Q: The target is a hemerythrin-like domain-containing protein from unclassified Amycolatopsis, and the binder is a nanobody. Both are numbered sequentially along the chain shown.
Target sequence: MTRDTQKLVDVLETVQWRTGVLALQLRDGTATTGEQRDVADAIDELLDLLRSHAADDEAGFFPAVRRAAAG
Starting binder sequence: QVKLEESGGGLVQAGRSLRLSCAASEHPGLFSLMGWFRQAPGKERESVAVIKALGLSTSYADSVKGRFTISRDNAKKTLYLQMNSLKPEDTAVYYCAAKKDSDSDEWSWGQGTQVTVSS

In silico complex, binder last:
């Protein structure tokens, strides 16, 4: 796995965890509007990273991508 | 209440490097911003470096750009400051700081760690 791909995986896992926490906070009524905006900003950063990674992959900067090993 | 504990400070010669660490009591992904600040004797506390929750966006004071690198390891609940090419002007108490809510003016602070750079 390339360094760039490892970074994307780490970011995805962080966002997965943080969005899960926000959902719990919303259910409990403990989420602030600032926290909601902060998560939105993090998702924007992830979006930019994903789009860049996909573009780099399409341009052939990474080893050939295989489709997920799903059924 | 988050507790932040800095370590890694000390006395070093100019031109050398130090790495500061900050252990957080809570998962650092809860903090929208974390950062390092410093205060030299007789001066106001100043921002040195700031990093957003994902570790992708960073900001540095002009005086440290190219020499200092902020990073975070969310799995280890740790914030780092790599300080290279240290100068006597970098002598200060360095504080780790974190905000949960970017709309707040309130930072949570560590106790500080002294960095002294001799010429």
């Amino acid at each position: 796995m390339t360094r760039d791909t490892q970074k994307l995986v780490d970011v995805l896992e962080t966002v997965q965890w943080r969005t899960g926490v926000l959902a719990l906070q919303l259910r409990d009524g403990t989420a602030t509007t600032g926290e909601q905006r902060d998560v939105a900003d993090a998702i924007d950063e992830l979006l930019d990273l994903l789009r860049s990674h996909a573009a780099d992959d399409e341009a052939g900067f990474f080893p050939a991508v295989r489709r997920a090993a799903a059924g | 209440q988050v507790k932040l504990e800095e370590s890694g400070g000390g006395l070093v010669q100019a031109g050398r490097s130090l790495r500061l660490s900050c252990a957080a009591s809570e998962h650092p992904g809860l903090f929208s911003l974390m950062g390092w600040f410093r205060q030299a004797p007789g001066k106001e506390r100043e921002s040195v470096a700031v990093i957003k929750a994902l570790g992708l966006s960073t900001s540095y004071a002009d005086s440290v750009k190219g020499r200092f690198t902020i990073s975070r390891d969310n799995a280890k609940k740790t914030l780092y400051l790599q300080m290279n090419s240290l100068k006597p002007e970098d002598t200060a108490v360095y504080y780790c700081a974190a905000k949960k809510d970017s709309d707040s003016d309130e930072w949570s602070w560590g106790q500080g760690t002294q960095v002294t750079v001799s010429s």
Every structure and every verdict on binding here is computed by a model, not measured at the bench. The first mutant is L56W, in CDR2, the second of the binder's three variable loops. In the starting design, the binder's L56 rests against the target's V11 and E45. Assuming the L56W variant were built, would it beat the running best at binding the target?

A: Probably not; it is predicted to fall short, so L56 stays. The modelled W56 reaches more of the target, touching K7, V11 and L49, and its backbone hydrogen-bonds to E45. But there are losses nearby: the binder's K52 gives up its salt bridge with the target's E45, and the binder's L54 loses touch with V11. A likely reason is that the bulky indole disturbs its neighbours more than its own contacts repay.

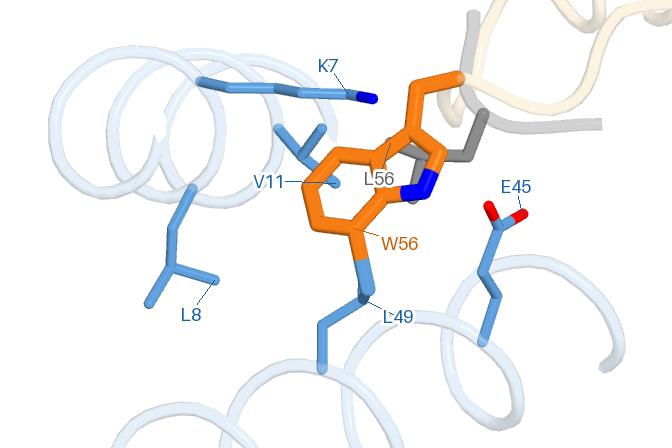
L56W in close-up, with the old side chain gray, the new one orange and target residues including K7, V11, E45 and L49 blue. In every panel, a dashed line is a polar contact in that particular model; a bond that most other predictions lack is treated as absent in the text.

Q: Next is L54V, also in CDR2. The binder's L54 sits among the target's V11, T14, V15 and A42, a mostly greasy patch. Any binding benefit from L54V?

A: None. It's a predicted liability, and L54 is kept. V54 still meets T14, V15 and A42 but no longer reaches V11. The hydrogen bond from the binder's S57 to the target's E45 goes too, while the backbone of the binder's L56 gains one to E45. Valine is oily like leucine but shorter, so the lost reach probably matters.

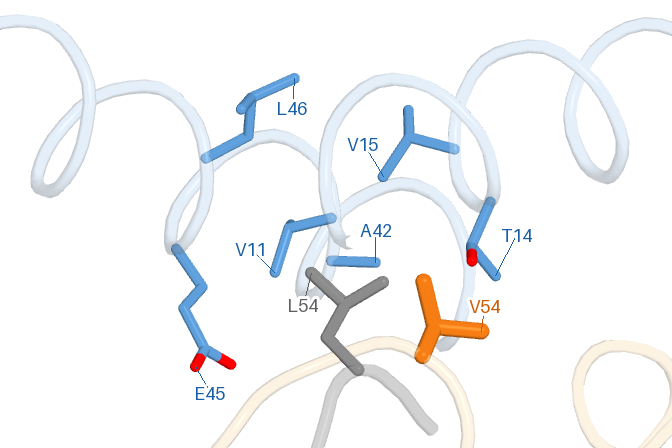
L54V in close-up, with target residues including V11, T14, V15 and A42.

Q: Now S32F, in CDR1. The binder's S32 hydrogen-bonds to the target's D38 and lies against it. Would S32F be a step backward for this binder?

A: Yes, predicted binding worsens, and S32 stays. F32 still leans on D38, but the hydrogen bond is gone, and the binder's D101 loses its contact with the target's G34. Phenylalanine's side chain has nothing polar to offer a charged aspartate, which is a plausible reason for the drop.

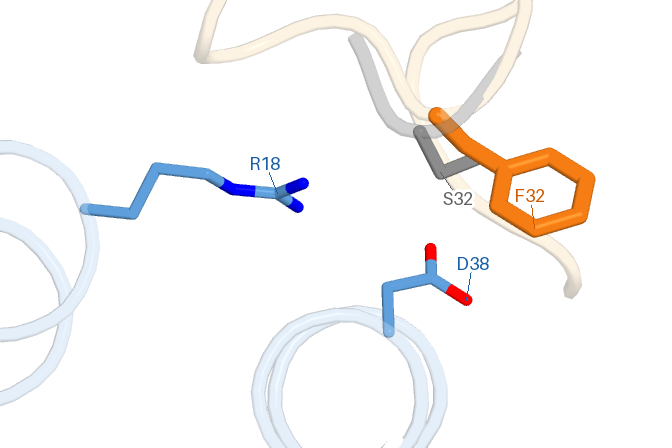
S32F in close-up, with the target's R18 and D38.

Q: The next mutant makes two changes at once, L56F and D101K. The binder's L56 touches the target's V11 and E45. The binder's D101, in CDR3, hydrogen-bonds to the target's T32 and rests on G34, with the like-charged D38 close by. Assuming the double mutant were built, would it beat the running best?

A: Probably not; it is predicted to fall far short, and neither change is kept. The model can't settle on a trustworthy placement for the complex, so there are no new contacts to read. Swapping a negative side chain for a positive one at 101 is a drastic change and may be part of the trouble, but this pair alone can't divide the blame.

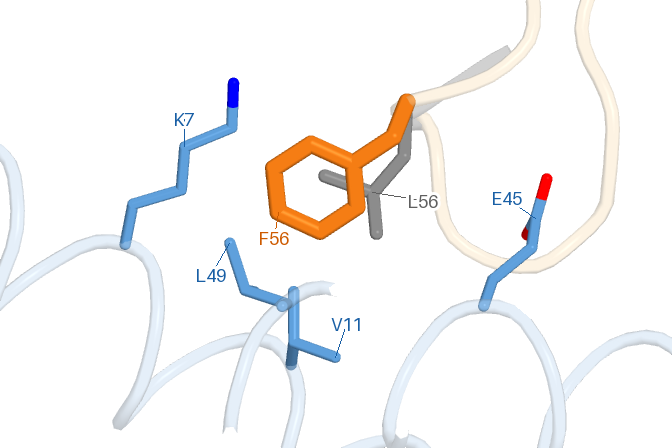
L56F in close-up, laid onto the earlier design's pose, with the target's K7, V11, E45 and L49.

Q: Back to CDR1 for G29L. Glycine has no side chain, but the backbone of the binder's G29 hydrogen-bonds to the target's R18. Any binding benefit from G29L?

A: None. It's a large predicted liability, so G29 stays. Again the model gives no dependable arrangement, and what L29 would touch is unknown. The simplest inference is size: leucine puts a bulky side chain where there was none.

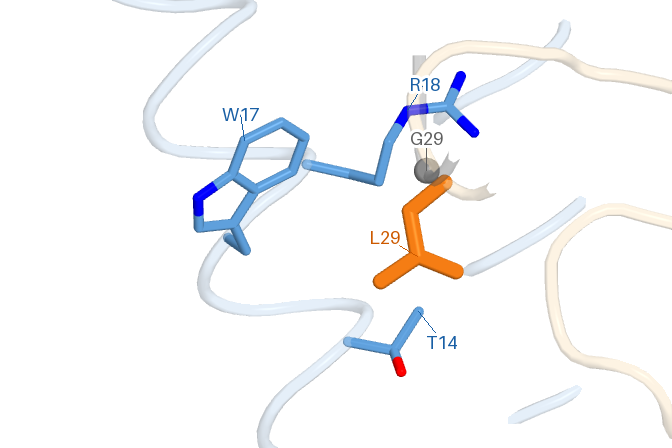
G29L in close-up, with the target's T14, W17 and R18.

Q: D101N changes one CDR3 position by itself. The binder's D101 has its hydrogen bond to the target's T32 and its contact with G34, and it sits near the negative D38. Asparagine is almost the same size but uncharged. Would D101N be a step backward for this binder?

A: Yes, predicted binding worsens by a wide margin, and D101 is retained. No reliable pose comes back for N101. Since the two side chains are so alike in size, the negative charge itself seems to matter. The contacts don't explain why, as the neighbouring D38 ought to repel it.

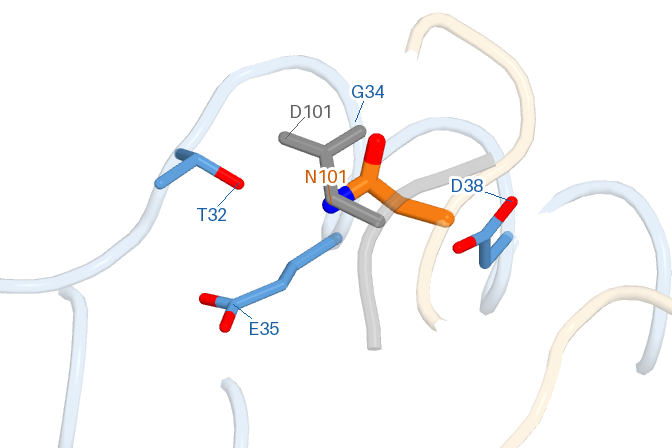
D101N in close-up, with the target's T32, G34, E35 and D38.

Q: S57K is in CDR2. The binder's S57 hydrogen-bonds to the target's E45. Assuming the S57K variant were built, would it beat the running best at binding the target?

A: Probably not; they'd be about even by prediction, so the running best keeps S57. The modelled K57 loses the hydrogen bond but lies against E45. Lysine is positive and glutamate negative, so their attraction may make up for what is lost.

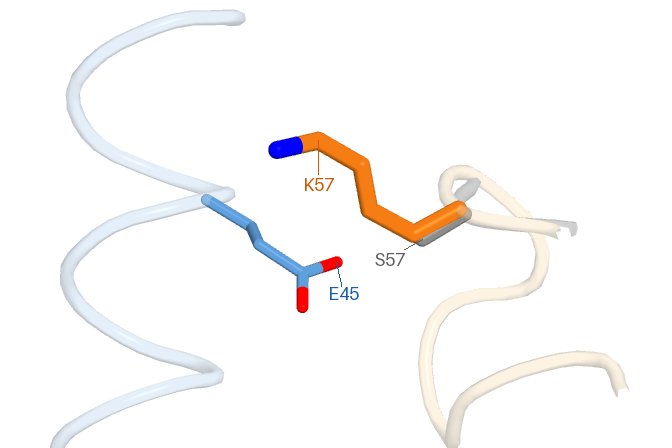
S57K in close-up, with the target's E45.

Q: S102Y puts a large aromatic in CDR3. The binder's S102 holds the target's D38 twice, with one hydrogen bond from its backbone and one from its side chain. Any binding benefit from S102Y?

A: None. The prediction is a heavy loss, and S102 stays. The model finds no confident way to seat this mutant. Tyrosine does carry a hydroxyl, so polarity alone is a poor explanation; its much greater size is the likelier problem.

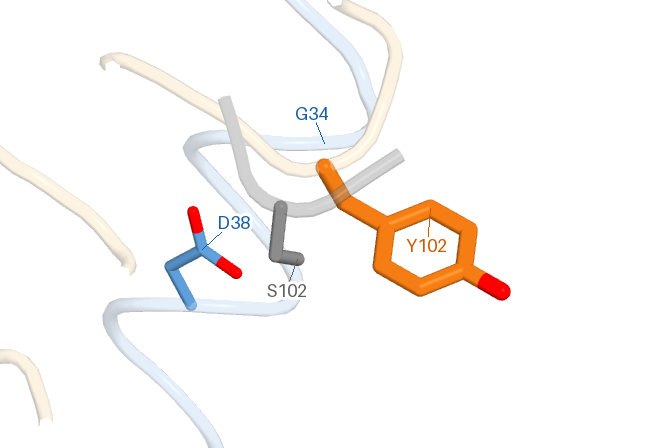
S102Y in close-up, laid onto the earlier design's pose, with the target's G34 and D38.

Q: Another double mutant: L54W with D101V. The binder's L54 fills the patch formed by the target's V11, T14, V15 and A42, and the binder's D101 bonds to T32, touches G34 and sits near D38. Would the pair be a step backward for this binder?

A: Yes, predicted binding is far worse, and both changes are dropped. The interface can't be modelled with confidence, so no contacts can be compared. Valine lacks the charge and hydrogen-bonding groups of aspartate, and D101N has already fared badly alone, so D101V may well contribute. What L54W does by itself remains unknown.

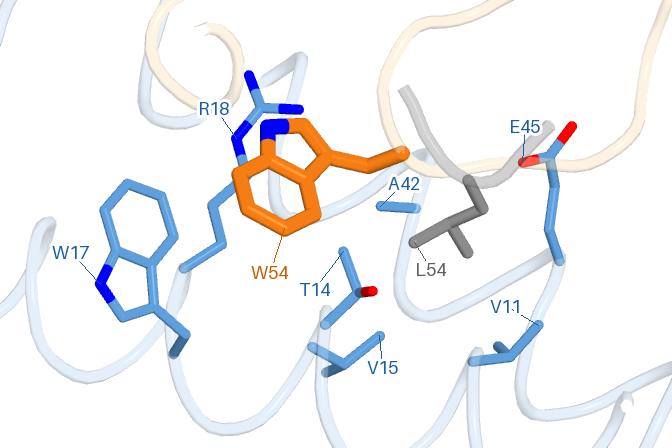
L54W in close-up, laid onto the earlier design's pose, with target residues including V11, T14, V15 and A42.

Q: K52L is in CDR2, where the binder's K52 forms a salt bridge with the target's E45. Assuming the K52L variant were built, would it beat the running best at binding the target?

A: Probably not; it is expected to fall well short, and K52 is kept. No believable pose emerges for L52. Leucine has no charge with which to answer E45, so losing the positive group is the likely harm.

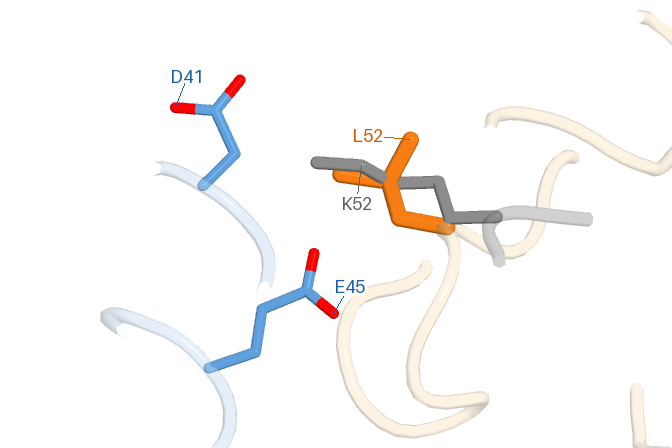
K52L in close-up, with the target's D41 and E45.

Q: L30M, in CDR1, trades one oily side chain for a more flexible one. The binder's L30 rests on the target's W17. Any binding benefit from L30M?

A: Yes, a predicted benefit, and M30 is carried forward into the new running best. The contact changes are mixed. The backbone of M30 hydrogen-bonds to the target's R18, though its listed contact with W17 is gone. The binder's A53 now touches R18 and its D103 touches G34, but K52 loses its salt bridge with E45. The new contacts around R18 may help, but the list doesn't fully account for the gain.

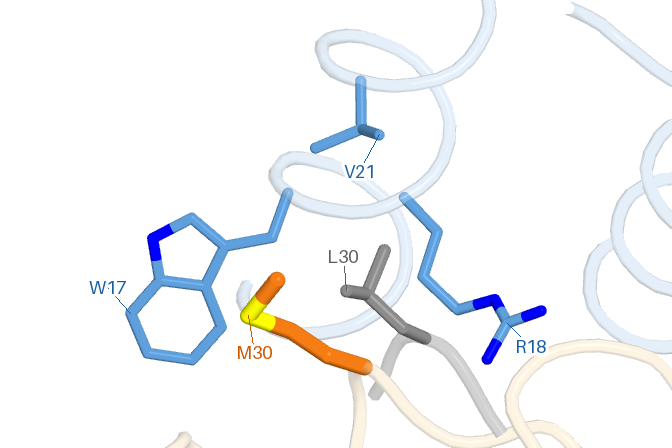
L30M in close-up, with the target's W17, R18 and V21.

Q: From that design, M30F and A53L are made together. The binder's M30 has its backbone hydrogen bond to the target's R18, and the binder's A53, in CDR2, makes a small contact with the same R18. Would the pair be a step backward for this binder?

A: No, a predicted step forward, and both F30 and L53 are carried forward. F30 lies against the target's W17, while L53 covers T14 and R18. The binder's framework residue N74 gains a hydrogen bond to T14, while S32 loses one to R18. An aromatic ring meeting tryptophan and a larger oily side chain at 53 both make sense, but the credit can't be split between them.

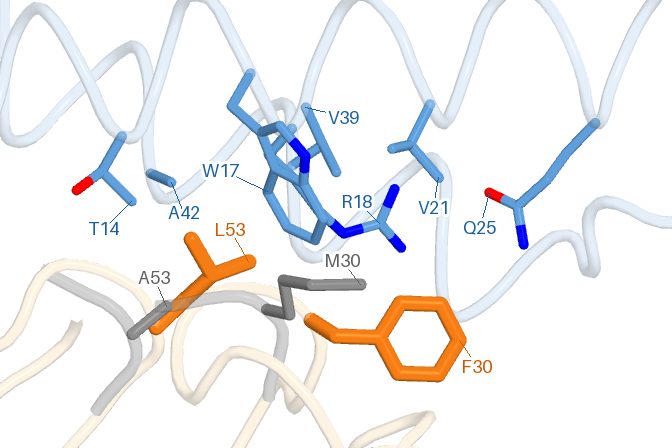
M30F and A53L in close-up, with target residues including T14, W17, R18 and V21.

Q: G29A is the smallest possible enlargement of that glycine. In the running best, the binder's G29 makes only slight contact with the target's T14, W17 and R18. Assuming the G29A variant were built, would it beat the running best at binding the target?

A: Probably not; they'd be about even by prediction, and G29 stays. A29 gains a contact with W17. One methyl group is small enough to fit, it seems, but adds too little to matter.

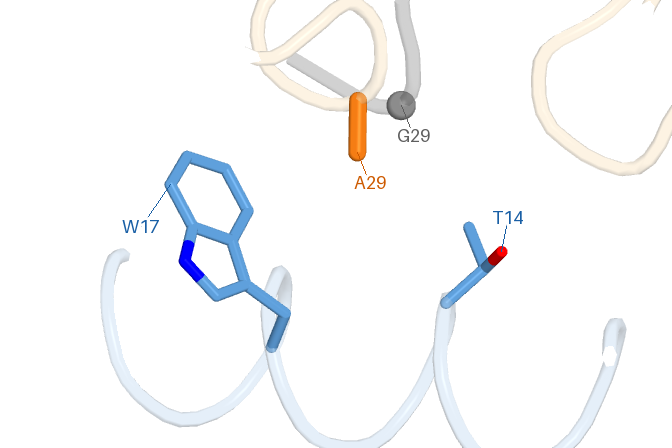
G29A in close-up, with the target's T14 and W17.

Q: L54S replaces an oily side chain with a short polar one. The binder's L54 still meets the target's V11, T14, V15 and A42. Any binding benefit from L54S?

A: None. It's a predicted liability, and L54 remains. S54 hydrogen-bonds to E45 but otherwise touches only A42, losing V11, T14 and V15. The new polar bond probably doesn't repay the lost greasy contact.

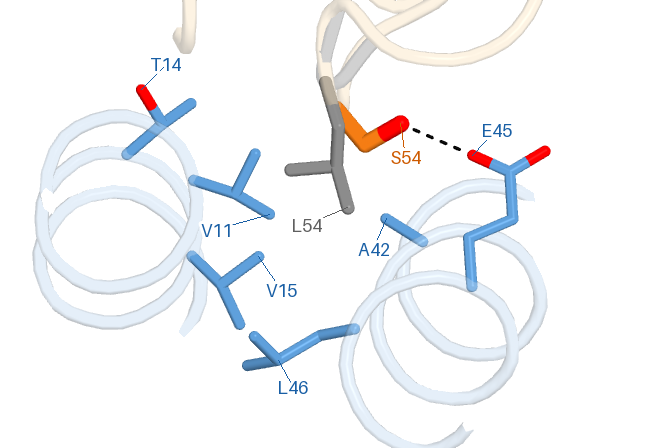
L54S in close-up, with target residues including V11, T14, V15, A42 and E45.

Q: G29T returns to the CDR1 glycine, still only lightly touching the target's T14, W17 and R18. Would G29T be a step backward for this binder?

A: No, more like standing still in the predictions, so G29 is kept. T29 touches T14 and W17, hydrogen-bonds to W17, and makes a backbone hydrogen bond to R18. That is a richer list without a better result, and the contacts don't say why.

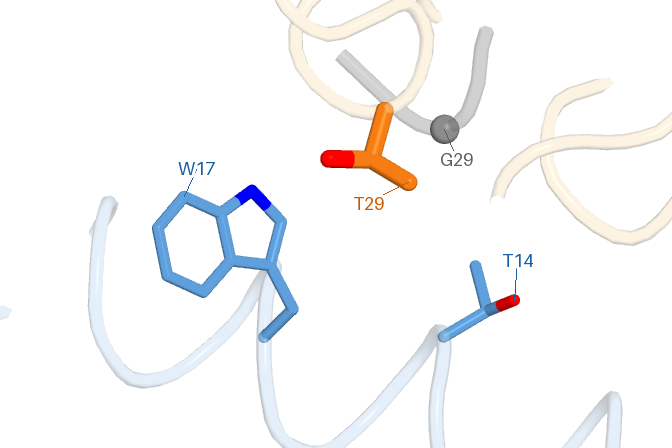
G29T in close-up, with the target's T14 and W17.

Q: K100R keeps the positive charge in CDR3. The binder's K100 only grazes the target's E35 and D38. Assuming the K100R variant were built, would it beat the running best at binding the target?

A: Probably not; the two are predicted to be about equal, and K100 stays. R100 only brushes the same two acidic residues. With charge and contacts both unchanged, an even result is unsurprising.

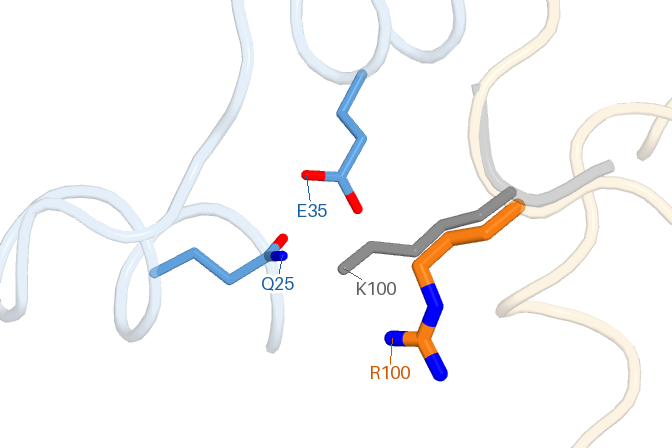
K100R in close-up, with the target's Q25 and E35.

Q: F30Y adds a hydroxyl to the aromatic ring in CDR1. The binder's F30 lies against the target's W17. Any binding benefit from F30Y?

A: No predicted benefit, no predicted harm; F30 is kept. Y30 stays on W17 and also touches V21. The ring is common to both side chains, so it probably does most of the work.

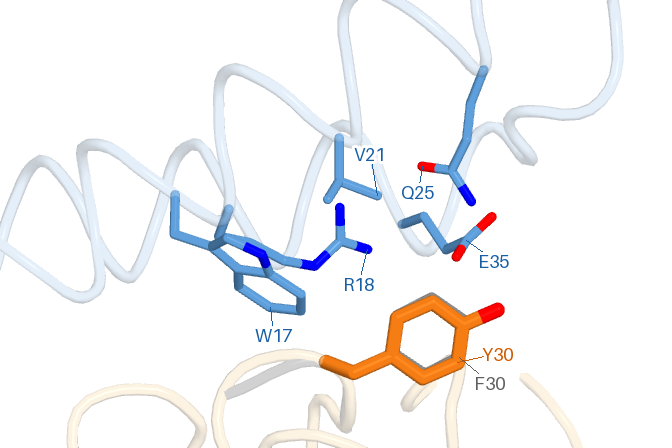
F30Y in close-up, with target residues including W17, R18 and V21.

Q: D103Q, in CDR3, removes a charge. The binder's D103 forms a salt bridge with the target's R37. Would D103Q be a step backward for this binder?

A: No, a predicted step forward, and Q103 is carried forward. The salt bridge disappears, and Q103 rests on the target's G34 instead. Giving up an opposite-charge pair would normally look costly, and the contacts don't explain the gain.

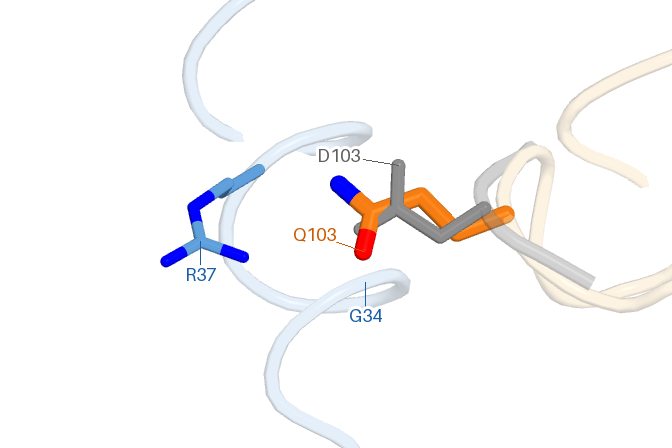
D103Q in close-up, with the target's G34 and R37.

Q: L53I swaps one oily side chain for another of equal size but different shape. The binder's L53 covers the target's T14 and R18. Assuming the L53I variant were built, would it beat the running best at binding the target?

A: Probably not; it is predicted to fall short, and L53 stays. I53 turns up against D38, V39 and A42 instead. The binder's L56 gains L49, but its D101 loses E35. Since oiliness and size barely change, the branched shape is the likely cause.

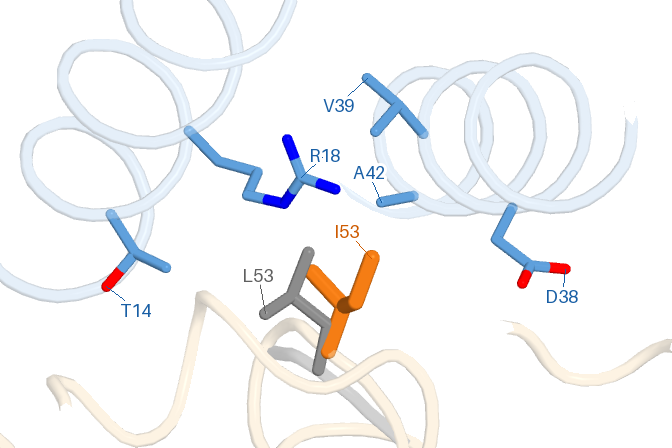
L53I in close-up, with the target's T14, R18, D38, V39 and A42.

Q: Which design is best overall, and how does it differ from the start?

A: The best is the running best that already carries D103Q. It differs from the start by L30F, A53L and D103Q, and is predicted to bind far better.
Final binder sequence: QVKLEESGGGLVQAGRSLRLSCAASEHPGFFSLMGWFRQAPGKERESVAVIKLLGLSTSYADSVKGRFTISRDNAKKTLYLQMNSLKPEDTAVYYCAAKKDSQSDEWSWGQGTQVTVSS

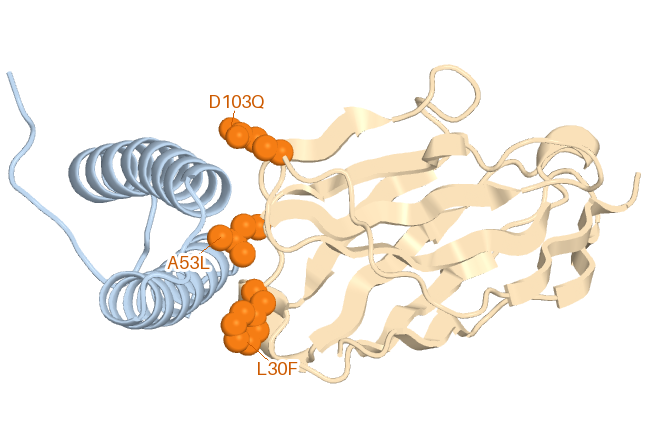
The whole final complex, with the target pale blue, the binder pale orange and the side chains that differ from the start as orange spheres.

Q: So what does this target want from a binder?

A: The predictions favor an oily CDR2 surface. At 54, leucine suits the target's V11, T14, V15 and A42; valine and serine both lose ground. At 53, leucine over T14 and R18 beats isoleucine, though its gain over alanine came alongside M30F. At 56, leucine is the safe choice: tryptophan does worse, and phenylalanine was only tried beside D101K.

In CDR1, position 30 favors an aromatic against the target's W17, with phenylalanine and tyrosine about equal. Position 29 should stay small: glycine, alanine and threonine are level, while leucine fares far worse in the starting design.

Near the target's D38, small polar serines suit 32 and 102, and bulky aromatics are best avoided. Keep aspartate at 101, since even asparagine is predicted to be very costly. At 103, glutamine is favored over aspartate, for reasons the contacts leave open.

Facing the target's E45, keep lysine rather than leucine at 52, although its salt bridge is not essential to every improved model. Position 57 accepts serine or lysine, and 100 accepts lysine or arginine. The broader lesson is that added bulk or extra contacts don't guarantee a better prediction; fit with the neighbours seems to count as well.